User: The target is a STAS domain-containing protein from Chromobacteriaceae. Its site is mostly helical, with nonpolar side chains among polar and charged ones.

Target sequence: MGVRLSKTADKSVIAVEGRFDFEQHEAFRACLDEALARGSGLGLEVDLSRVDYLESSALGMLLVMRDRAKAQGIEGIALTGCRGFVRKILDVASFDKFFTIH

Starting minibinder, 82 residues: SDKEELLRAILKLFKIQKEKNKNDPEKARKFLKFFVEQFEELSGIELKQLSPEVIDNASDEELEHMEEWLIKIMEKRIKKLQ

This is the structural model for those sequences.
Amino acid sequence: MGVRLSKTADKSVIAVEGRFDFEQHEAFRACLDEALARGSGLGLEVDLSRVDYLESSALGMLLVMRDRAKAQGIEGIALTGCRGFVRKILDVASFDKFFTIH
Amino acid sequence: SDKEELLRAILKLFKIQKEKNKNDPEKARKFLKFFVEQFEELSGIELKQLSPEVIDNASDEELEHMEEWLIKIMEKRIKKLQ
């Protein structure tokens, strides 16, 4: 089950399960569009805890997401569940410059 | 600037993926279309000469030139944002 959006009162959470590669682009964009439509006063998170493969295109998707969210005034942009190989990839890419990584 | 740093990151990712795809023209074509789209979203600049239709109709040799051209376009944009 690739990409899902969860909504709480104070944030939107995009959860990715399995492969995070360019095949997920449309689903990820759709979730992002819906999250951003909720307005700028809410936080935005991407939950990577169930990802077992992370392609460089997914990193590009995250960067564009961040740019779009910031353009709308959203500042609480976090990547969560970032452990093991996912965390190593994010660290090598210096993604702590762009996101809060948990 | 923030845009400069984002474009540098995208350029780095594109270069890595280009090397991975060098012997797989089908993947190279798909990823070129993807990274052109990412550049257009980040920069607000439309690259009509690298449209999906142009990329889909390119020969393998033309595709390699298009990849190098995207790199040059991104490098020029990054320089402008310094």

How do they meet?

Reply: Binder helix 1 lies against target Leu59, Leu63 and Phe98, and helix 2 against target Phe22, Ser57 and Val64. Every structure and outcome here reflects a computed view of the interface, not a lab measurement.

User: The first step is Lys3→Ser/Gln38→Leu. Binder Lys3, in helix 1, forms a salt bridge with target Asp67, and Gln38, in helix 2, rests on target Val64. Is this predicted to strengthen or weaken binding?

Reply: It is predicted to weaken it, so the start remains the running best. Ser3 has no lasting partner, and Leu38 meets target Gly60, which binder Ile10 leaves. Losing the charge pair or the polar amide could be responsible.

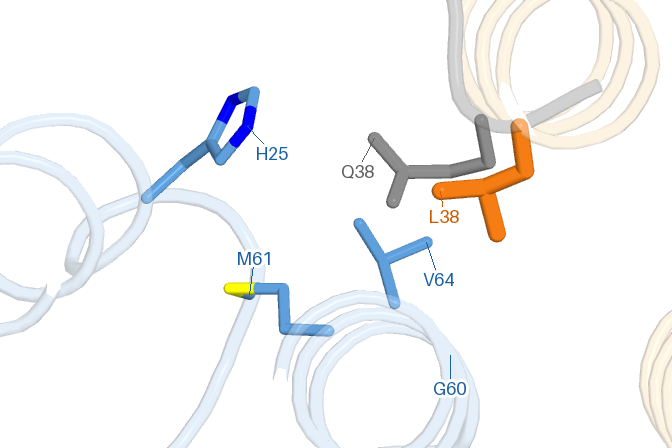
Gln38→Leu near target Gly60 and Val64, with the old side chain gray, the new one orange and target residues blue. Dashes in these pictures mark polar contacts in a single prediction; some don't hold up in repeat predictions, and the text doesn't count them.

User: Binder Leu6, in helix 1, touches target Leu63, Asp67 and Phe98. Does Leu6→Ser bind less well than the running best?

Reply: Yes, it is predicted to bind less well. The binder cannot be placed reliably, so its new contacts are unknown. Serine may offer too little nonpolar surface for this patch.

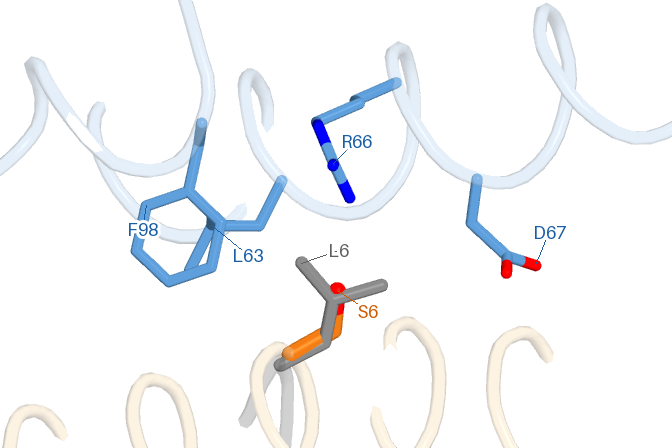
Leu6→Ser beside target Leu63, Asp67 and Phe98.

User: Binder Leu13, in helix 1, contacts target Leu59, and Glu41, in helix 2, contacts target Val64. Sort Leu13→Phe/Glu41→Lys: stronger binder, weaker binder or no change.

Reply: Weaker binder, by prediction. No dependable arrangement emerges to explain it. The ring might crowd the site, or lysine might repel target Arg29.

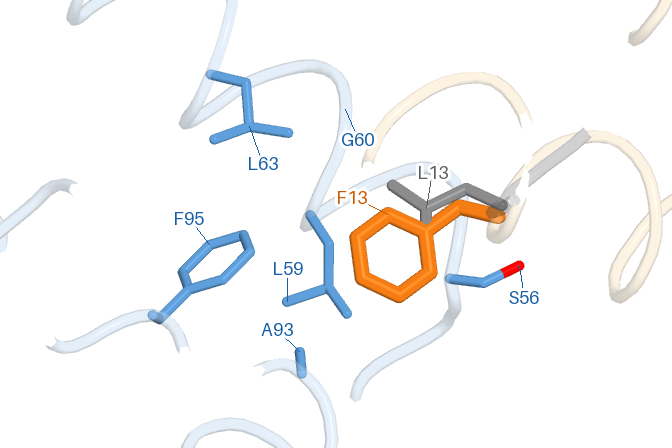
Leu13→Phe among target Ser56, Leu59 and Phe95.

User: Leu13→Val/Phe34→Gln shortens that neighbour of target Leu59 and removes a helix 2 ring lying against target His25, Ser57 and Met61. Does it favor or disfavor binding?

Reply: It is expected to do neither, and is not kept. Val13 touches target Ser56 and Leu59, while Gln34 takes over from binder Phe31 against target Phe22. The ring at 34 seems dispensable, though the changes could offset each other.

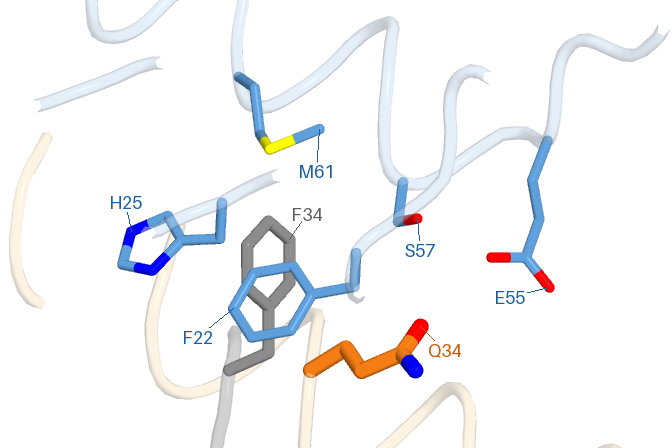
Phe34→Gln with target Phe22, His25, Ser57 and Met61.

User: Binder Leu6 sits against target Leu63, Asp67 and Phe98, and Phe31, in helix 2, against target Phe22, Glu55 and Ser57. What is the net effect of Leu6→Thr/Phe31→Gln?

Reply: A net gain in predicted binding, making this the running best. Thr6 only grazes target Leu63, Arg66 and Phe98, and Gln31 holds no consistent contact. However, binder Gln17 now meets target Glu55, and binder Phe35 meets target Ser57. Less bulk may let neighbours settle closer, but neither change can be credited alone.

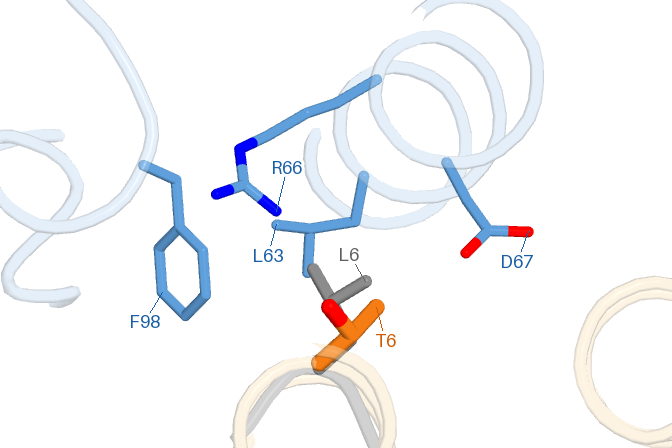
Leu6→Thr beside target Leu63, Arg66 and Phe98.

User: Binder Leu42, in helix 2, leans on target Val64 and Asp67. Is Leu42→Ala predicted to strengthen or weaken binding?

Reply: To weaken it greatly, so leucine stays. The variant has no trustworthy bound position. Alanine's methyl group is probably too short to cover target Val64.

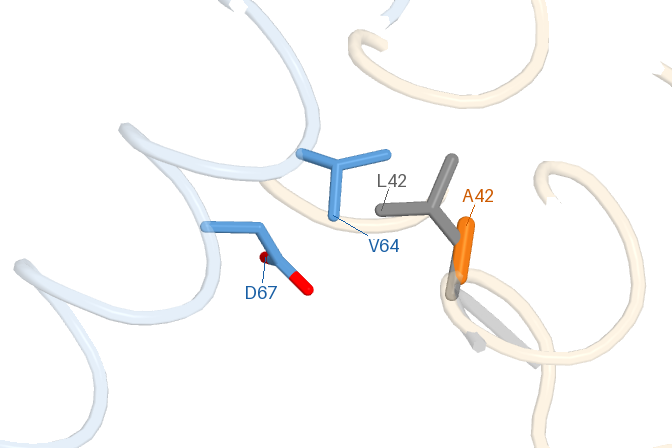
Leu42→Ala opposite target Val64 and Asp67.

User: In the running best, binder Phe34 touches target Phe22, His25, Ser57 and Met61. Does Phe34→Ile bind less well?

Reply: No, it is predicted to bind far better, and becomes the running best. Ile34 touches only target Phe22. Binder Gln31 gains a hydrogen bond to target Ser57, and binder Gln38 one to that serine's backbone. Binder Gln17 shifts its bond with target Ser56 onto the backbone. A compact nonpolar side chain plausibly gives these glutamines room to approach.

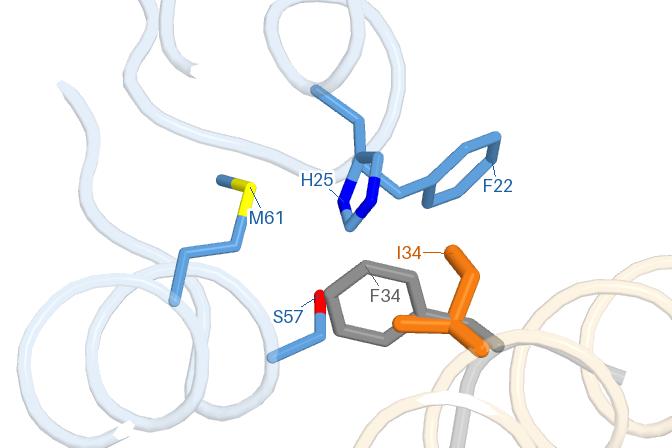
Phe34→Ile among target Phe22, His25, Ser57 and Met61.

User: Binder Lys30, in helix 2, lies along target Phe22. Does Lys30→Arg count as stronger, weaker or no change?

Reply: No change in modelled binding, so lysine stays. Arg30 lies on the same ring, suggesting that the two are interchangeable here.

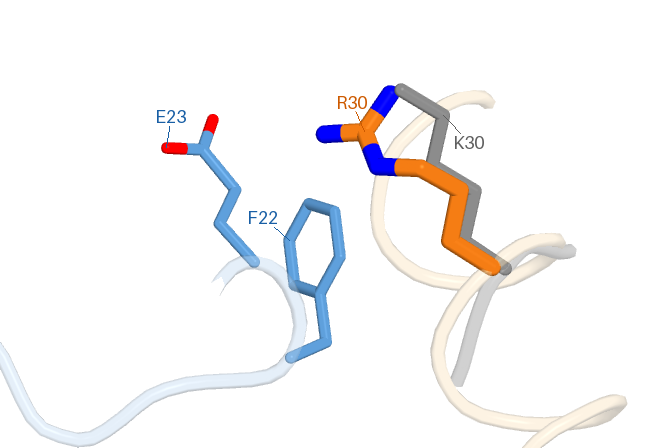
Lys30→Arg near target Phe22 and Glu23.

User: Binder Asp2, in helix 1, pairs with target Arg66 and Lys70, close to the like charge of target Asp67. Binder Leu42 touches target Val64 and Asp67. Does Asp2→Arg/Leu42→Lys favor or disfavor binding?

Reply: It strongly disfavors predicted binding and is dropped. Arg2 reaches target Phe98 and the backbone of target Lys97, but faces the positive charges of Arg66 and Lys70. Lys42 keeps target Val64 and pairs with target Asp67, while binder Lys3 loses that salt bridge and binder Ile10 leaves target Gly60 and Leu63. Repulsion and disturbed packing may both outweigh the contacts gained.

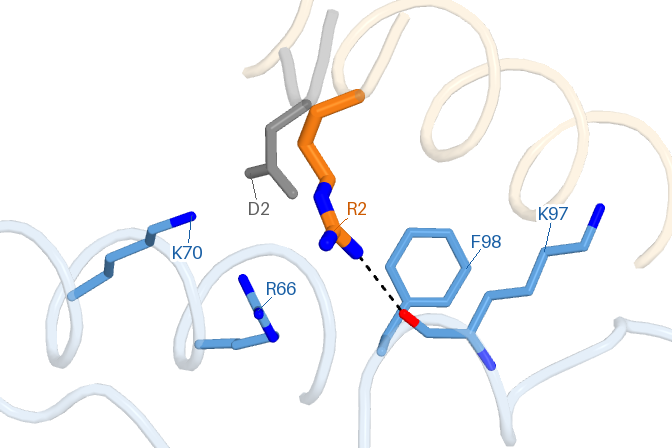
Asp2→Arg with target Arg66, Lys70, Lys97 and Phe98.

User: Binder Glu37, in helix 2, just brushes target His25 and Arg29. What is the net effect of Glu37→Leu?

Reply: No net effect is predicted. Leu37 rests on target His25, and binder Lys30 pairs with target Glu23, but these contacts apparently add little. Glutamate stays.

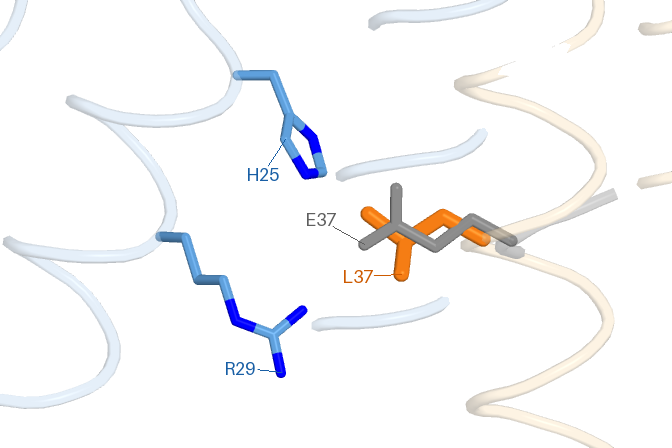
Glu37→Leu beside target His25 and Arg29.

User: Is Glu37→Gln, at that same light contact, predicted to strengthen or weaken binding?

Reply: Neither; predicted binding stays about the same, and the running best stands. Gln37 hydrogen-bonds to target His25. With charged, polar and nonpolar residues faring alike, this position seems peripheral.

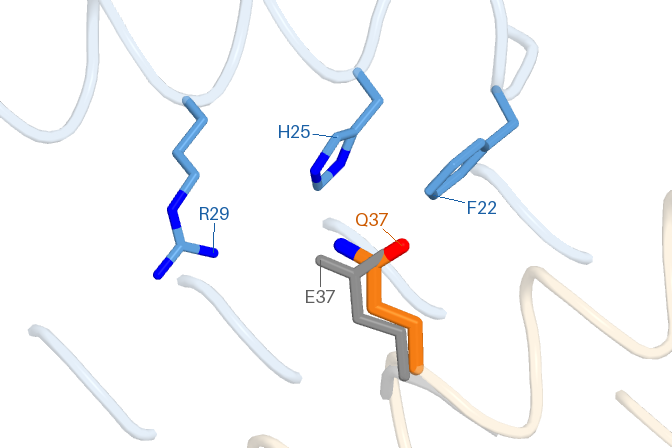
Glu37→Gln near target Phe22, His25 and Arg29.

User: Binder Gln31 hydrogen-bonds to target Glu55 and Ser57. Does Gln31→Asn bind less well than the running best?

Reply: No, it is expected to bind just as well, though it is not adopted. Asn31 keeps only the bond to target Ser57, and binder Ile34 moves from target Phe22 to His25. The shorter amide seems to be accommodated by rearrangements nearby.

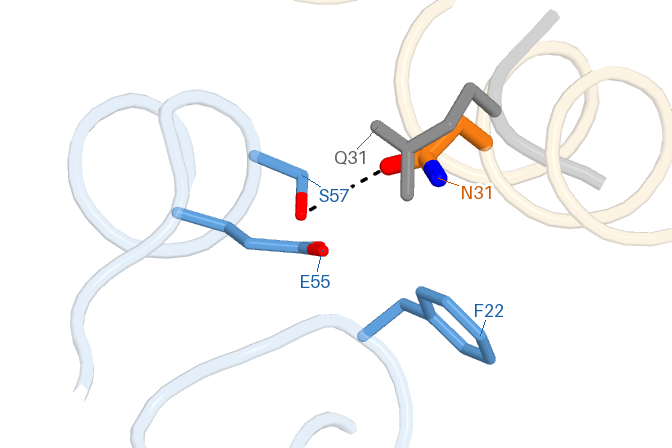
Gln31→Asn with target Phe22, Glu55 and Ser57.

User: Binder Glu41 forms salt bridges with target Arg29 and Arg68 and touches target Val64. Sort Glu41→Asp as stronger, weaker or no change.

Reply: No change in computed binding, so glutamate remains. Asp41 loses target Arg68 but retains Arg29 and Val64, which may be enough.

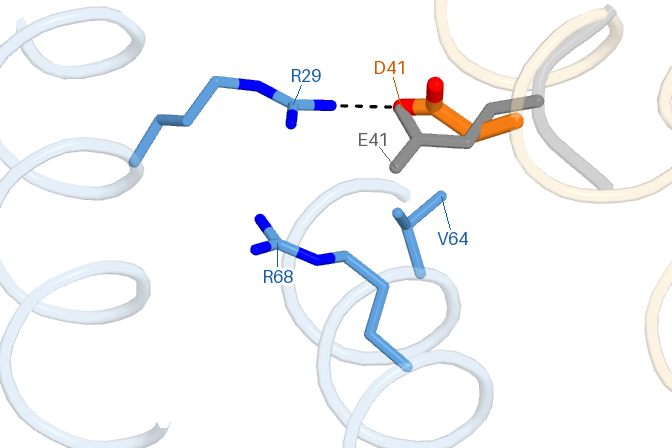
Glu41→Asp among target Arg29, Val64 and Arg68.

User: Binder Lys12, in helix 1, hydrogen-bonds to the backbone of target Val92. Does Lys12→Arg favor or disfavor binding?

Reply: It does neither in the prediction, and lysine stays. Arg12 loses the bond and only skims target Ala93, so that bond probably contributes little.

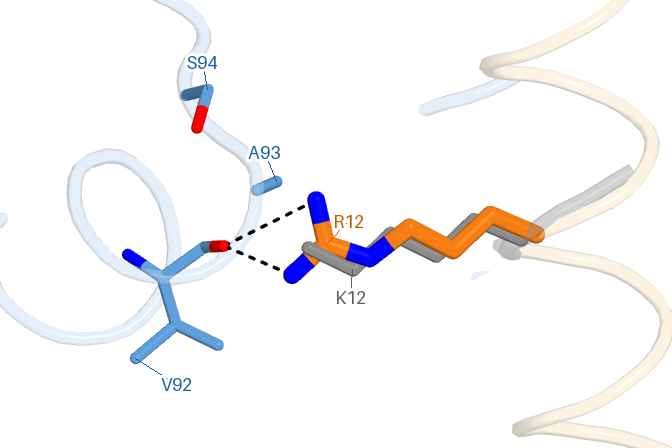
Lys12→Arg near target Val92, Ala93 and Ser94.

User: Binder Thr6 grazes target Leu63, Arg66 and Phe98. Binder Gln38 bonds to the backbone of target Ser57 and lies over target Gly60 and Val64. What is the net effect of Thr6→Met/Gln38→His?

Reply: A net loss in predicted binding, so neither is kept. Met6 contacts target Asp67 and Phe98. His38 keeps the backbone bond and touches target Phe22, Gly60 and Met61, but leaves Val64. The contacts give no clear explanation, although the added bulk may fit poorly.

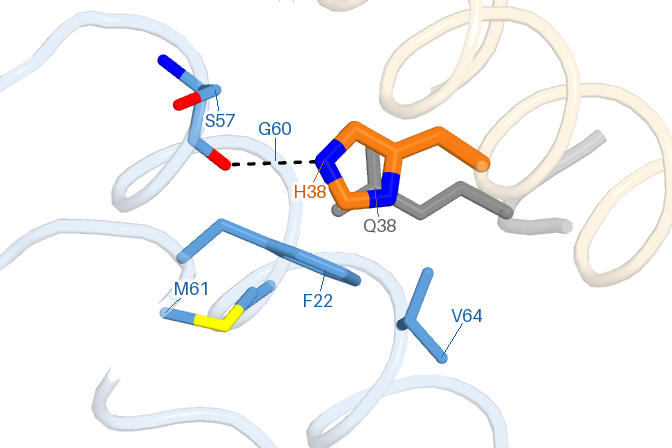
Gln38→His among target Phe22, Ser57, Gly60, Met61 and Val64.

User: Binder Ile10, in helix 1, sits on target Gly60 and Leu63. Is Ile10→Leu predicted to strengthen or weaken binding?

Reply: It is predicted to strengthen it, giving a new running best. Leu10 touches those residues only lightly, while binder Thr6 and Leu42 both settle against target Leu63. Moving the side chain's branch away from the backbone may help both helices seat.

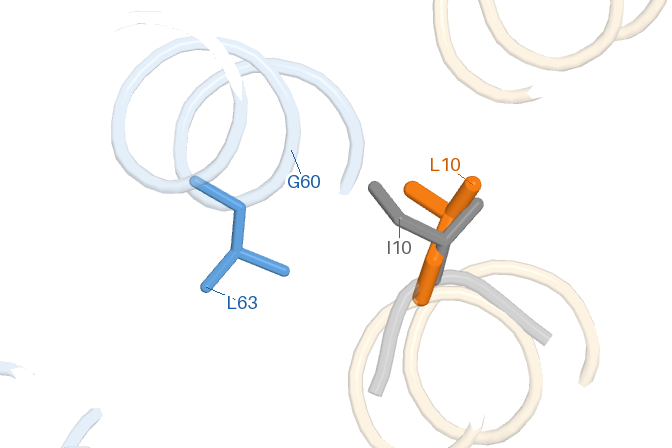
Ile10→Leu opposite target Gly60 and Leu63.

User: Binder Lys30 still rests on target Phe22. Does Lys30→Ala bind less well than the running best?

Reply: No, just as well by prediction, and lysine is retained. Ala30 has no persistent target contact, so this position's contact with the ring appears optional.

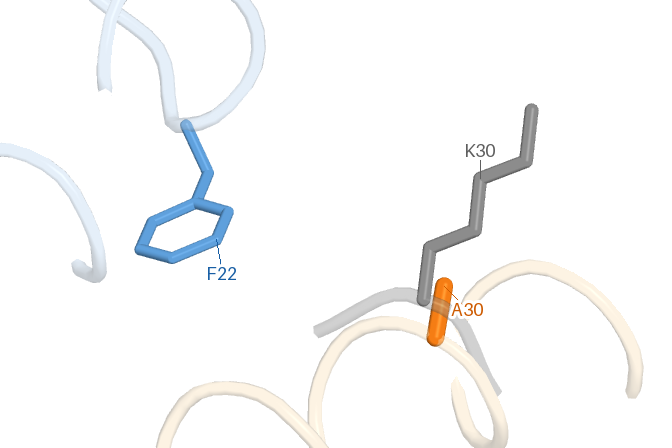
Lys30→Ala beside target Phe22.

User: Which design is best overall?

Reply: The one carrying Leu6→Thr/Ile10→Leu/Phe31→Gln/Phe34→Ile. It is predicted to bind far better than the start, with a confidently modelled interface.

Its sequence: SDKEETLRALLKLFKIQKEKNKNDPEKARKQLKIFVEQFEELSGIELKQLSPEVIDNASDEELEHMEEWLIKIMEKRIKKLQ

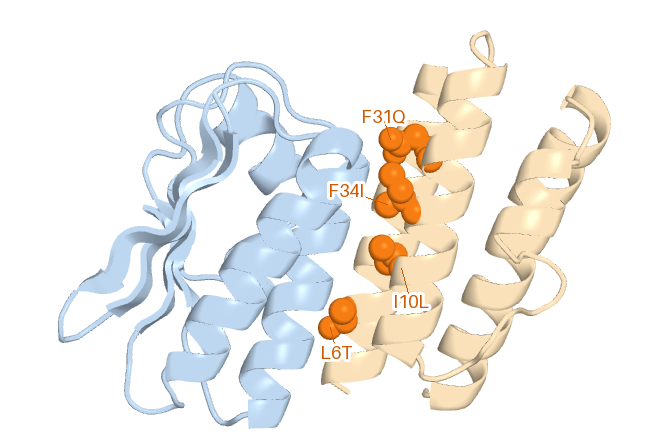
The whole final complex, with the target pale blue, the binder pale orange and side chains that differ from the start as orange spheres.

User: What does this target want from a binder?

Reply: The predictions favor medium-sized nonpolar side chains: binder Ile34 against target Phe22, Leu42 over target Leu63 and Val64, and Leu10 near target Gly60. Single changes support each. Binder Leu13 also covers target Leu59 and Phe95, and Thr6 meets target Leu63, though the evidence for those two comes from paired changes.

Around that core, the favored design uses binder Gln17, Gln31 and Gln38 to hydrogen-bond with the target stretch from Glu55 to Ser57. It also matches charges: binder Asp2 with target Arg66 and Lys70, binder Lys3 with target Asp67, and either acid at binder position 41 with target Arg29. Binder positions 12, 30 and 37 tolerate the replacements tried.

The predictions argue against alanine at binder position 42 and serine at 6. Less certainly, because these come in pairs, they disfavor positive charge at 2, 41 or 42, extra bulk at 6 or 13, and replacing Lys3 or Gln38. A side chain that touches more of the target does not necessarily improve predicted binding; leaving room for its neighbours may matter more.